# Fitting a nanobody to a helix and strand of acylphosphatase

The surface covered by this nanobody consisted of a helix, a neighbouring β-strand and the loop between them, on an acylphosphatase from Acidobacteriota. It offered many charged side chains, a few hydrophobic ones and exposed backbone groups. All structures and effects on binding described here were computed estimates, and none was measured.

Target sequence: MNIARRFFISGEVQGVGYRFFAQRAAARHQITGYVRNLPDGRVEVWAEGMPANIEGFKKDLATGPRLAIVEKIEEVAVEPTGQYTSFLIER

Starting nanobody: QLQLVESGGGLVQAGGSMRLSCAASGFTSDNEMGWHRQAPGKQRELVAKIWDGGTYYDDSVKGRFTISRDNTKNTVYLQMNSLKVEDTAVYYCAALKWEPTSVERYWGQGTQVTVSS

Backbone model:
């Protein structure tokens, strides 16, 4: 049964390839949803998938690409929409 | 209290070895721990990390550096062999602390490693 999570990632996370990193990680963990940069400098991720896959994906998000410095991730449980067929980079 | 204290840095000749230690109060074996470094004029970069399921090394240090953890002492080590001048940097210990609805990275103060030719 799929669950959904909304992640807010803080740190040096914009302009360092984070959104492409998240998309690749989502593919590895069979996660659908989106990633986008927020105006306040954070990155937002919406993730839908199986609980164990979400846990693995979250660990990759905490690592980030080489030049990212992830300082904090906040997680909010949300209801899965079932509407995503892939993982998208949004504006 | 959550605290990360690095030690073991200093001056070393190229080709030499050095071991960094990080005393990690308030962290457990299921917290990812790691070493990052920052050379003058460069961004901080991941060097190595260790977690309950394995280790990771940046390509620039693979085969030369080894990360290890002594859970009885709450200490993480970075053994650095075959050191090169380009390894010169401030080395920071880092740890991820997982909470029910968040994860947060904590940093030590850093220890200088200088590799002379």
């Amino acid at each position: 049964m799929n669950i959904a999570r909304r992640f807010f990632i803080s740190g040096e996370v914009q302009g360092v390839g984070y959104r492409f990193f998240a998309q690749r990680a989502a593919a590895r963990h069979q996660i659908t949803g989106y990633v986008r940069n927020l105006p306040d400098g954070r990155v937002e991720v919406w993730a839908e998938g199986m609980p164990a896959n979400i846990e693995g994906f979250k660990k990759d998000l905490a690592t980030g690409p080489r030049l990212a410095i992830v300082e904090k991730i906040e997680e909010v449980a949300v209801e899965p929409t079932g509407q995503y067929t892939s993982f998208l980079i949004e504006r | 209290q959550l605290q990360l204290v690095e030690s073991g840095g200093g001056l070393v000749q190229a080709g030499g070895s050095m071991r960094l230690s990080c005393a990690a109060s308030g962290f457990t074996s299921d917290n990812e721990m790691g070493w990052h470094r920052q050379a003058p004029g460069k961004q901080r970069e991941l060097v190595a990390k260790i977690w309950d399921g394995g280790t990771y090394y940046d390509d620039s240090v693979k085969g030369r550096f080894t990360i290890s953890r002594d859970n009885t002492k709450n200490t993480v080590y970075l053994q650095m062999n075959s050191l090169k001048v380009e390894d010169t940097a401030v080395y920071y210990c880092a740890a991820l602390k997982w909470e029910p609805t968040s994860v947060e990275r904590y940093w030590g103060q850093g220890t200088q490693v200088t590799v002379s030719s």

Numbering is sequential along each chain and follows no antibody scheme. Residues belong to the nanobody unless marked as the target's. Each design was made from, and compared with, the best so far, called the working design.

At the start, the third binding loop, CDR3, ran along the target strand, with Thr101, Val103 and Arg105 making backbone hydrogen bonds to target Glu75, Ile73 and Glu71, respectively. Trp98 rested on the target helix, where Lys49 also hydrogen-bonded to target Thr63. Glu45 and Asp58 formed salt bridges with target Arg66, while framework residues Arg44 and Trp107 lay against target Ile69.

## CDR3 along the target strand

The first design changed Glu32 to Leu and Arg105 to Tyr. Predicted affinity declined steeply. Glu32, in CDR1, had only grazed target Thr63, whereas Arg105 had lain against target Glu71 and hydrogen-bonded to the backbone of target Ala62 and Val70. Tyrosine lacks arginine's several hydrogen-bond donors, a plausible cause, but no reliable complex emerged to show it.

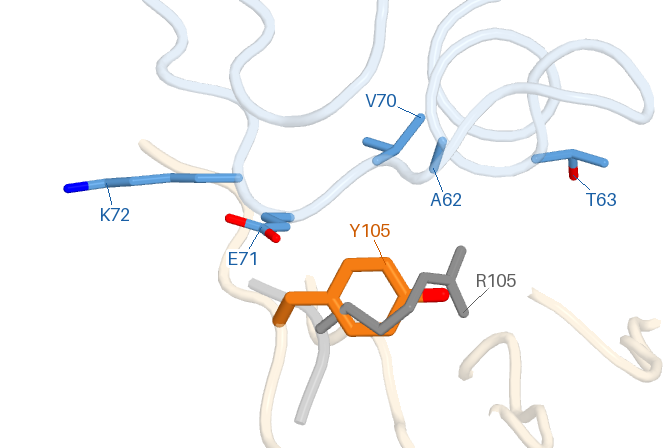
Arg105 to Tyr, with the old side chain in gray, the new in orange, and target Ala62, Thr63, Val70, Glu71 and Lys72 in blue. In every panel, a dashed line is a polar contact in that particular model; the discussion ignores those that don't recur across predictions.

The next design changed Glu32 to Met and Arg105 to Ile. Modelled binding was far worse than that of the working design, and the nanobody's placement became uncertain. Isoleucine's side chain cannot hydrogen-bond to the target backbone, although its effect was not separated from methionine's.

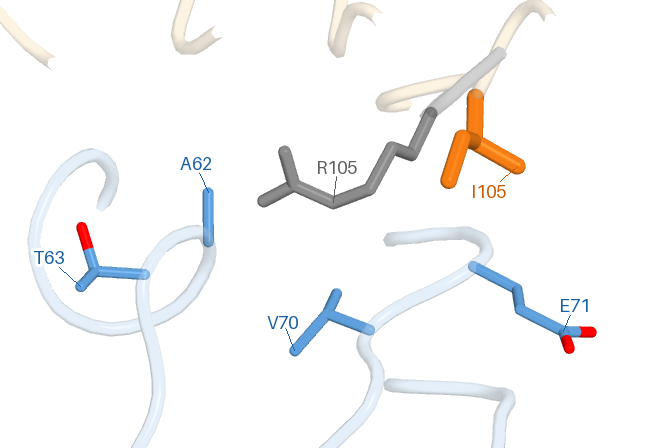
Arg105 to Ile beside target Ala62, Thr63, Val70 and Glu71.

With Glu99 to Arg and Thr101 to Ser, binding was predicted to be essentially untouched. Neither residue at position 99 held a lasting contact, and Ser101 kept the bond to target Glu75, which required only its backbone. Glu104 gained contact with target Lys72 to no evident benefit, and the starting sequence remained the working design.

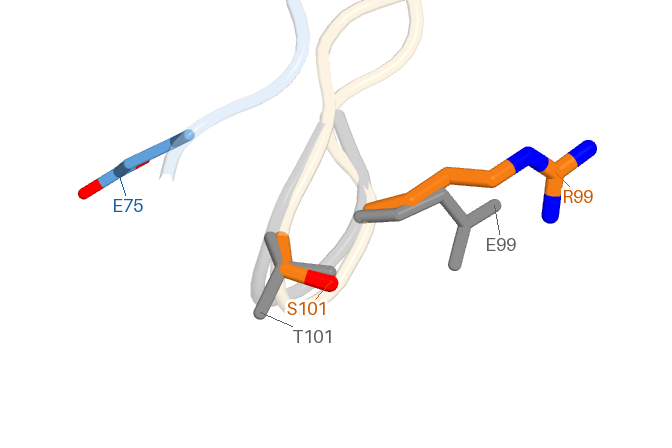
Thr101 to Ser and Glu99 to Arg, shown with target Glu75.

## CDR2, the target loop and the adjoining strand

Incorporating Tyr56 to Asp and Ser102 to Tyr boosted predicted affinity. In CDR2, Tyr56 had made no stable contact, but Asp56 formed a salt bridge with target Arg66. Ser102 had merely brushed target Ile73 and Glu74, whereas the larger Tyr102 leaned on target Lys72. Either gain may have outweighed the contacts lost between Arg44 and target Ile69 and between Lys49 and target Thr63. Both replacements were carried forward.

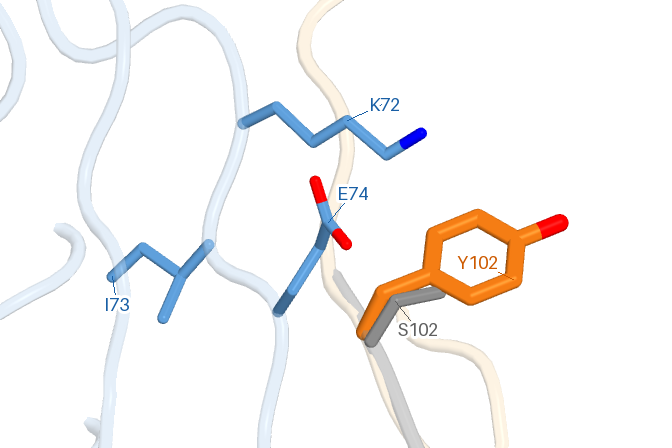
Ser102 to Tyr beside target Lys72, Ile73 and Glu74.

For Tyr57 to Arg, computed binding held about steady. A backbone hydrogen bond from this CDR2 position to target Arg66 disappeared, suggesting that it had contributed little. The arginine found no regular partner and was not kept.

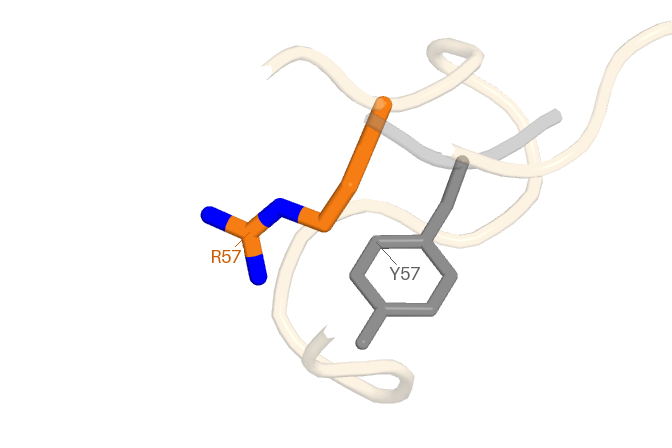
Tyr57 to Arg, with no target residue near enough to be drawn.

Once Val103 was changed to Ile and Arg105 to Ser, the modelled interaction was severely undermined, leaving no dependable bound structure. Val103 had both paired with and nestled against target Ile73. Isoleucine might have crowded that fit, while serine was probably too short to replace arginine's bond to the backbone of target Val70.

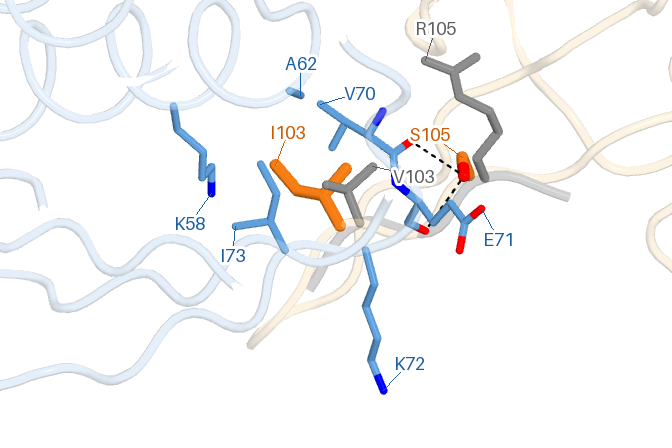
Val103 to Ile and Arg105 to Ser, with target residues including Ala62, Val70, Glu71 and Ile73.

## Across the helix and strand

Changing Gly54 to Glu and Trp98 to Phe brought an improvement in predicted affinity. Position 54, in CDR2, had no consistent contact before or after. Phe98 covered target Lys58, Lys59 and Ala62 as tryptophan had, and Tyr102 slipped off target Lys72. These contacts did not explain the gain, though a smaller ring may have sat better among the lysines' hydrocarbon stems. Both replacements entered the working design.

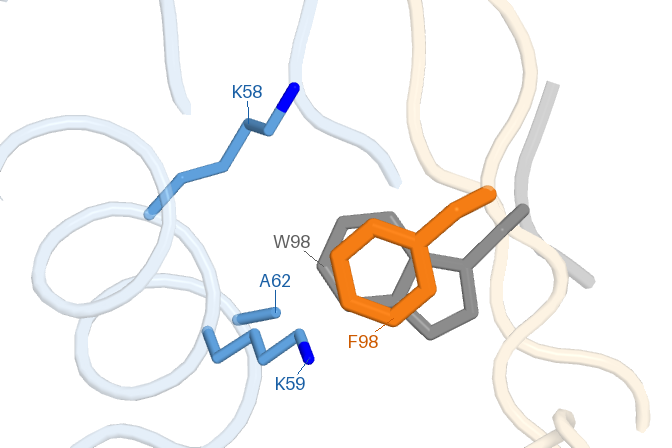
Trp98 to Phe against target Lys58, Lys59 and Ala62.

After Thr101 to Tyr and Arg105 to Phe, computed binding was much worse, with no trustworthy placement. Both original residues had paired with the target strand. Two aromatic rings may have disturbed that pairing, and phenylalanine offered no side-chain donor for target Val70.

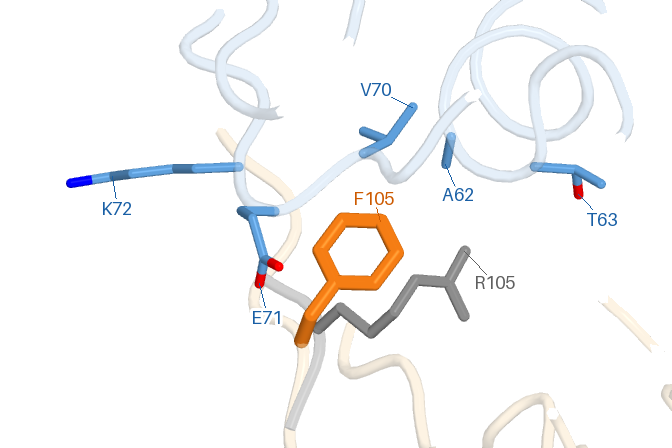
Arg105 to Phe, laid onto the earlier design's pose, near target Ala62, Val70 and Glu71.

With Tyr102 to Val and Arg105 to Lys, binding was expected to be compromised. Val102 gained packing against target Lys72. Lys105 preserved both the backbone bond and the packing with target Glu71, but lost the bond to target Val70. This suggested that positive charge alone could not substitute for arginine's geometry, although valine's share was unresolved.

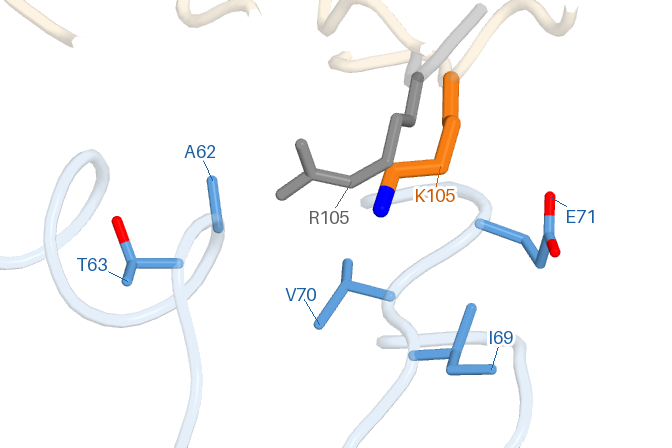
Arg105 to Lys beside target Ala62, Thr63, Ile69, Val70 and Glu71.

Incorporating Leu96 to Gly sharply reduced predicted affinity, and the complex could no longer be modelled reliably. Leu96, in CDR3, had covered target Ala62 on the helix. Glycine removed that hydrophobic side chain and may also have made the loop too flexible.

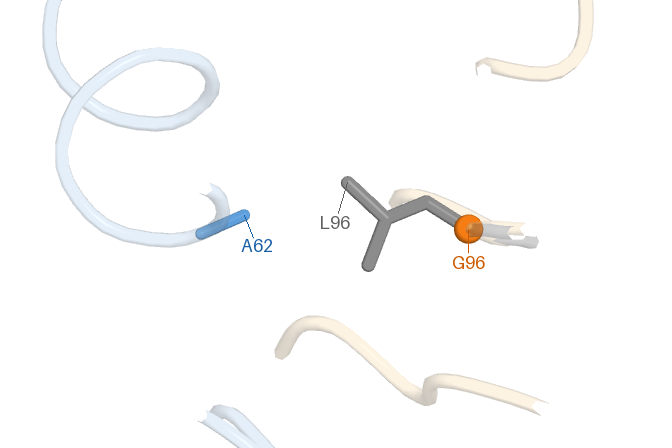
Leu96 to Gly, laid onto the earlier design's pose, with target Ala62.

For Tyr102 to Asn and Arg105 to Glu, computed binding worsened greatly, and no clear binding mode remained. Tyr102 had little contact to lose. Glutamate, however, would have brought negative charge near target Glu71 and the backbone carbonyl of target Val70, a likely source of repulsion.

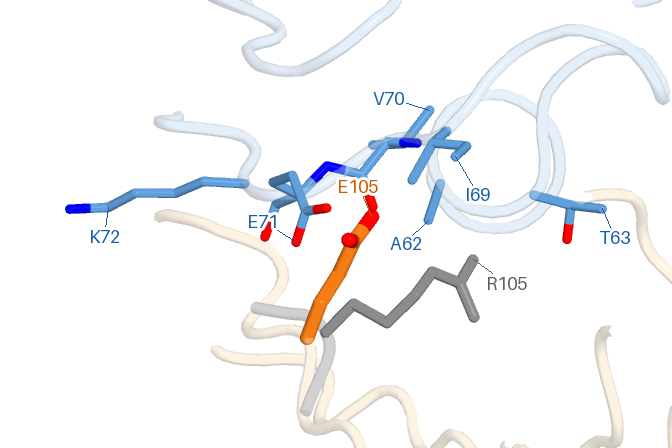
Arg105 to Glu, laid onto the earlier design's pose, near target Ala62, Val70 and Glu71.

Once Asp58 was changed to Gln and Phe98 to Asp, the predicted interaction was badly weakened and its geometry uncertain. By this stage Asp58, in CDR2, only skimmed target Arg66, but Phe98 had lain on the helix. Despite their charge, target Lys58 and Lys59 may have served this position chiefly as a packing surface.

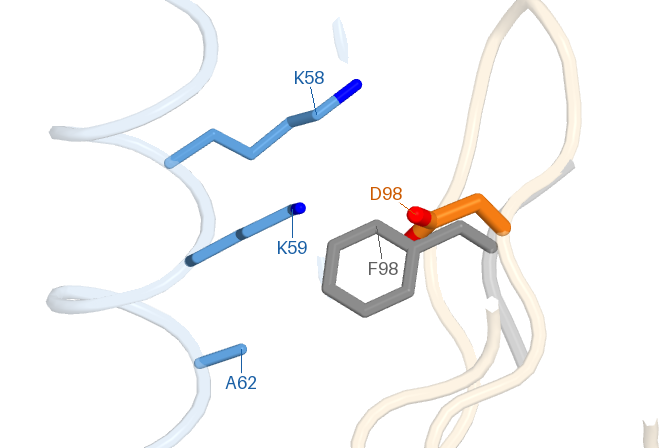
Phe98 to Asp beside target Lys58, Lys59 and Ala62.

Changing Val103 to Lys and Glu104 to Lys caused a large decline in predicted affinity, without a credible docked structure. Glu104 had scarcely reached target Glu71, while Val103 had made hydrophobic contact with target Ile73. Losing that contact, or adding positive charge near the target's lysines, could have been responsible.

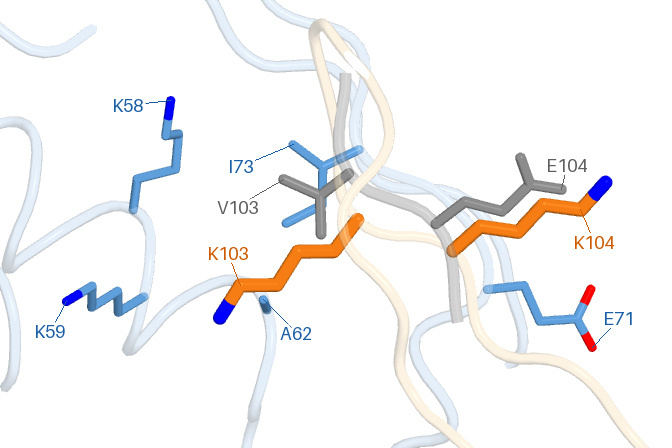
Val103 to Lys and Glu104 to Lys, with target Lys58, Lys59, Ala62, Glu71 and Ile73.

After Arg105 to Thr alone, modelled binding was far worse, and the nanobody found no well-defined position. This design isolated the importance of Arg105. Threonine generally suits β-strands, so the loss probably reflected arginine's reach to target Val70 and its packing along target Glu71.

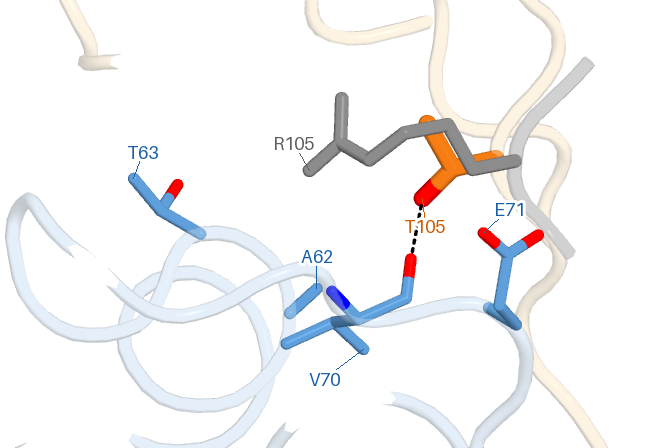
Arg105 to Thr beside target Ala62, Thr63, Val70 and Glu71.

## CDR3 side chains over the strand and helix

With Thr28 to Ser and Tyr102 to Val, binding was predicted to improve. Position 28, in CDR1, made no persistent contact in either form. Val102 settled against target Lys72, where tyrosine had only brushed the strand, and its β-branching may have favored an extended backbone. Both replacements were kept. The result also pointed to Lys105 as the likelier liability in the earlier design containing Val102.

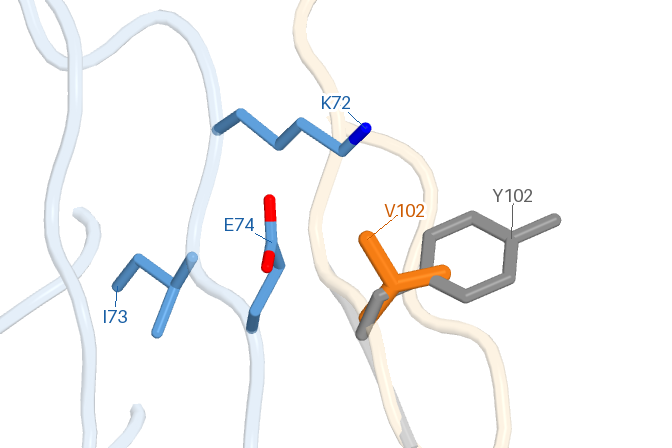
Tyr102 to Val beside target Lys72, Ile73 and Glu74.

Incorporating Leu96 to Phe reduced computed affinity. The ring reached target Val70 as well as target Ala62, but Val103 lost its packing against target Ile73. The extra bulk apparently gained one contact at a neighbour's expense, and leucine stayed.

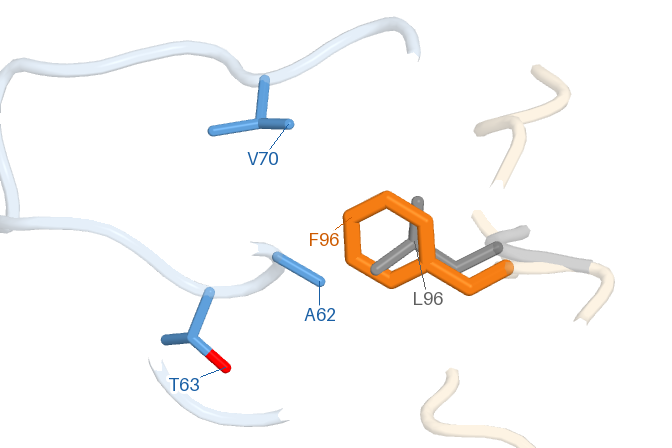
Leu96 to Phe beside target Ala62, Thr63 and Val70.

For Asp58 to Trp and Arg105 to Ser, predicted binding worsened drastically, leaving no reliable arrangement to inspect. Asp58 had been only marginally in touch with target Arg66. Removing arginine's contacts with target Val70 and Glu71 was probably sufficient, though tryptophan's bulk may have added to the cost.

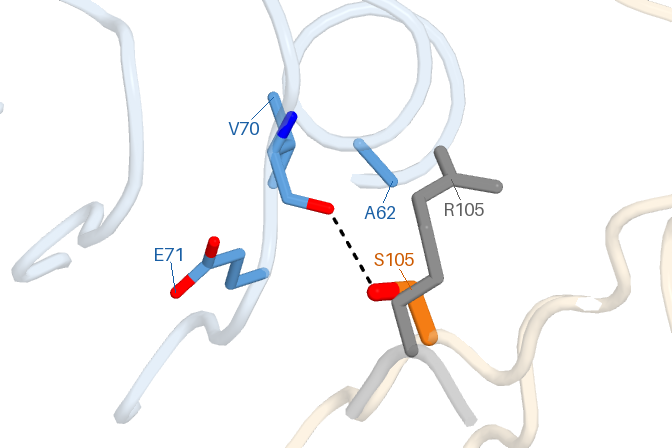
Arg105 to Ser beside target Ala62, Val70 and Glu71.

Once Val102 was changed to Pro, the modelled interaction was strengthened. Proline lay against target Glu74 in addition to target Lys72, and its ring may have held the loop in a suitable shape. Thr101 exchanged its backbone bond with target Glu75 for packing, and Glu99 came near the like-charged target Glu55. Despite these possible costs, this became the working design.

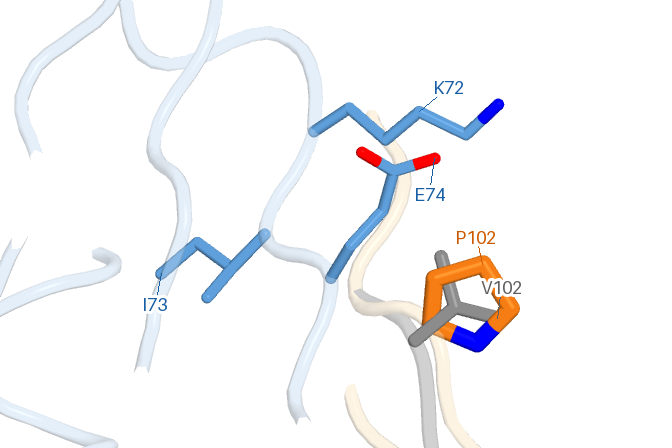
Val102 to Pro beside target Lys72, Ile73 and Glu74.

Changing Phe98 to Trp produced a decline in predicted affinity. Phenylalanine had contacted target Glu55, Lys58, Lys59 and Ala62, whereas tryptophan retained only target Lys59. In CDR2, Trp51 lost its packing against that lysine and Asp52 lost its salt bridge to it. This single reversal supported the idea that the smaller ring fitted the helix better.

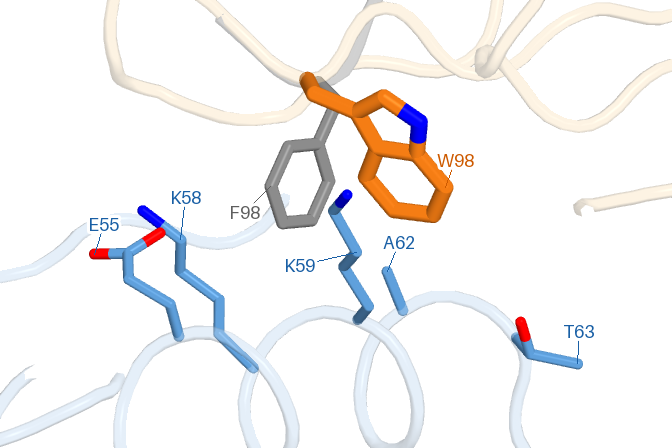
Phe98 to Trp beside target Glu55, Lys58, Lys59, Ala62 and Thr63.

## The whole interface

The best design overall carried Thr28 to Ser, Gly54 to Glu, Tyr56 to Asp, Trp98 to Phe and Ser102 to Pro. Its predicted binding was far better than that of the start, and its interface was modelled with confidence.

Final nanobody: QLQLVESGGGLVQAGGSMRLSCAASGFSSDNEMGWHRQAPGKQRELVAKIWDGETDYDDSVKGRFTISRDNTKNTVYLQMNSLKVEDTAVYYCAALKFEPTPVERYWGQGTQVTVSS

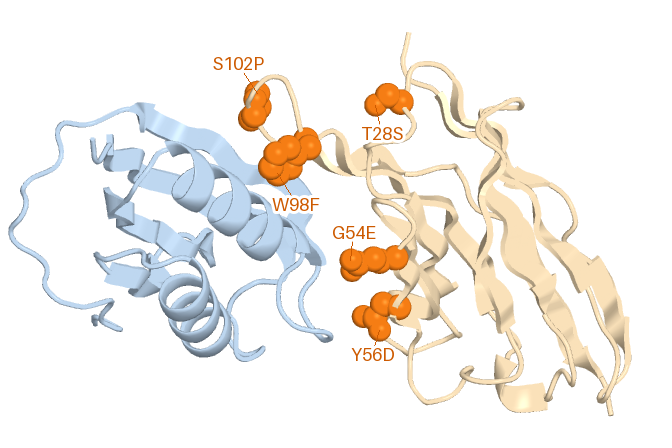
The final complex, with the target pale blue, the nanobody pale orange and side chains that differ from the start as orange spheres.

The predictions favored a CDR3 that paired with the target strand while covering the helix. Along the strand, this meant a compact hydrophobic Val103 against target Ile73, Arg105 bonding to the backbone of target Val70 and Glu71, and framework Trp107 over target Ile69 and Glu71. At position 102, proline was preferred, lying across target Lys72 and Glu74.

On the helix, they favored hydrophobic side chains of moderate size: leucine at 96 over glycine or phenylalanine, and phenylalanine at 98 over tryptophan, with Trp51 and Asp52 holding target Lys59. Ser28, Glu54 and Asp56 were never tested alone and were not among the final contacts, so their value remained uncertain.

Above all, the predictions argued against replacing Arg105, since every design lacking it fared worse, even with lysine. They also discouraged emptying or overfilling position 96 and, on the less direct evidence of paired replacements, putting charge at the packing positions 98 and 103.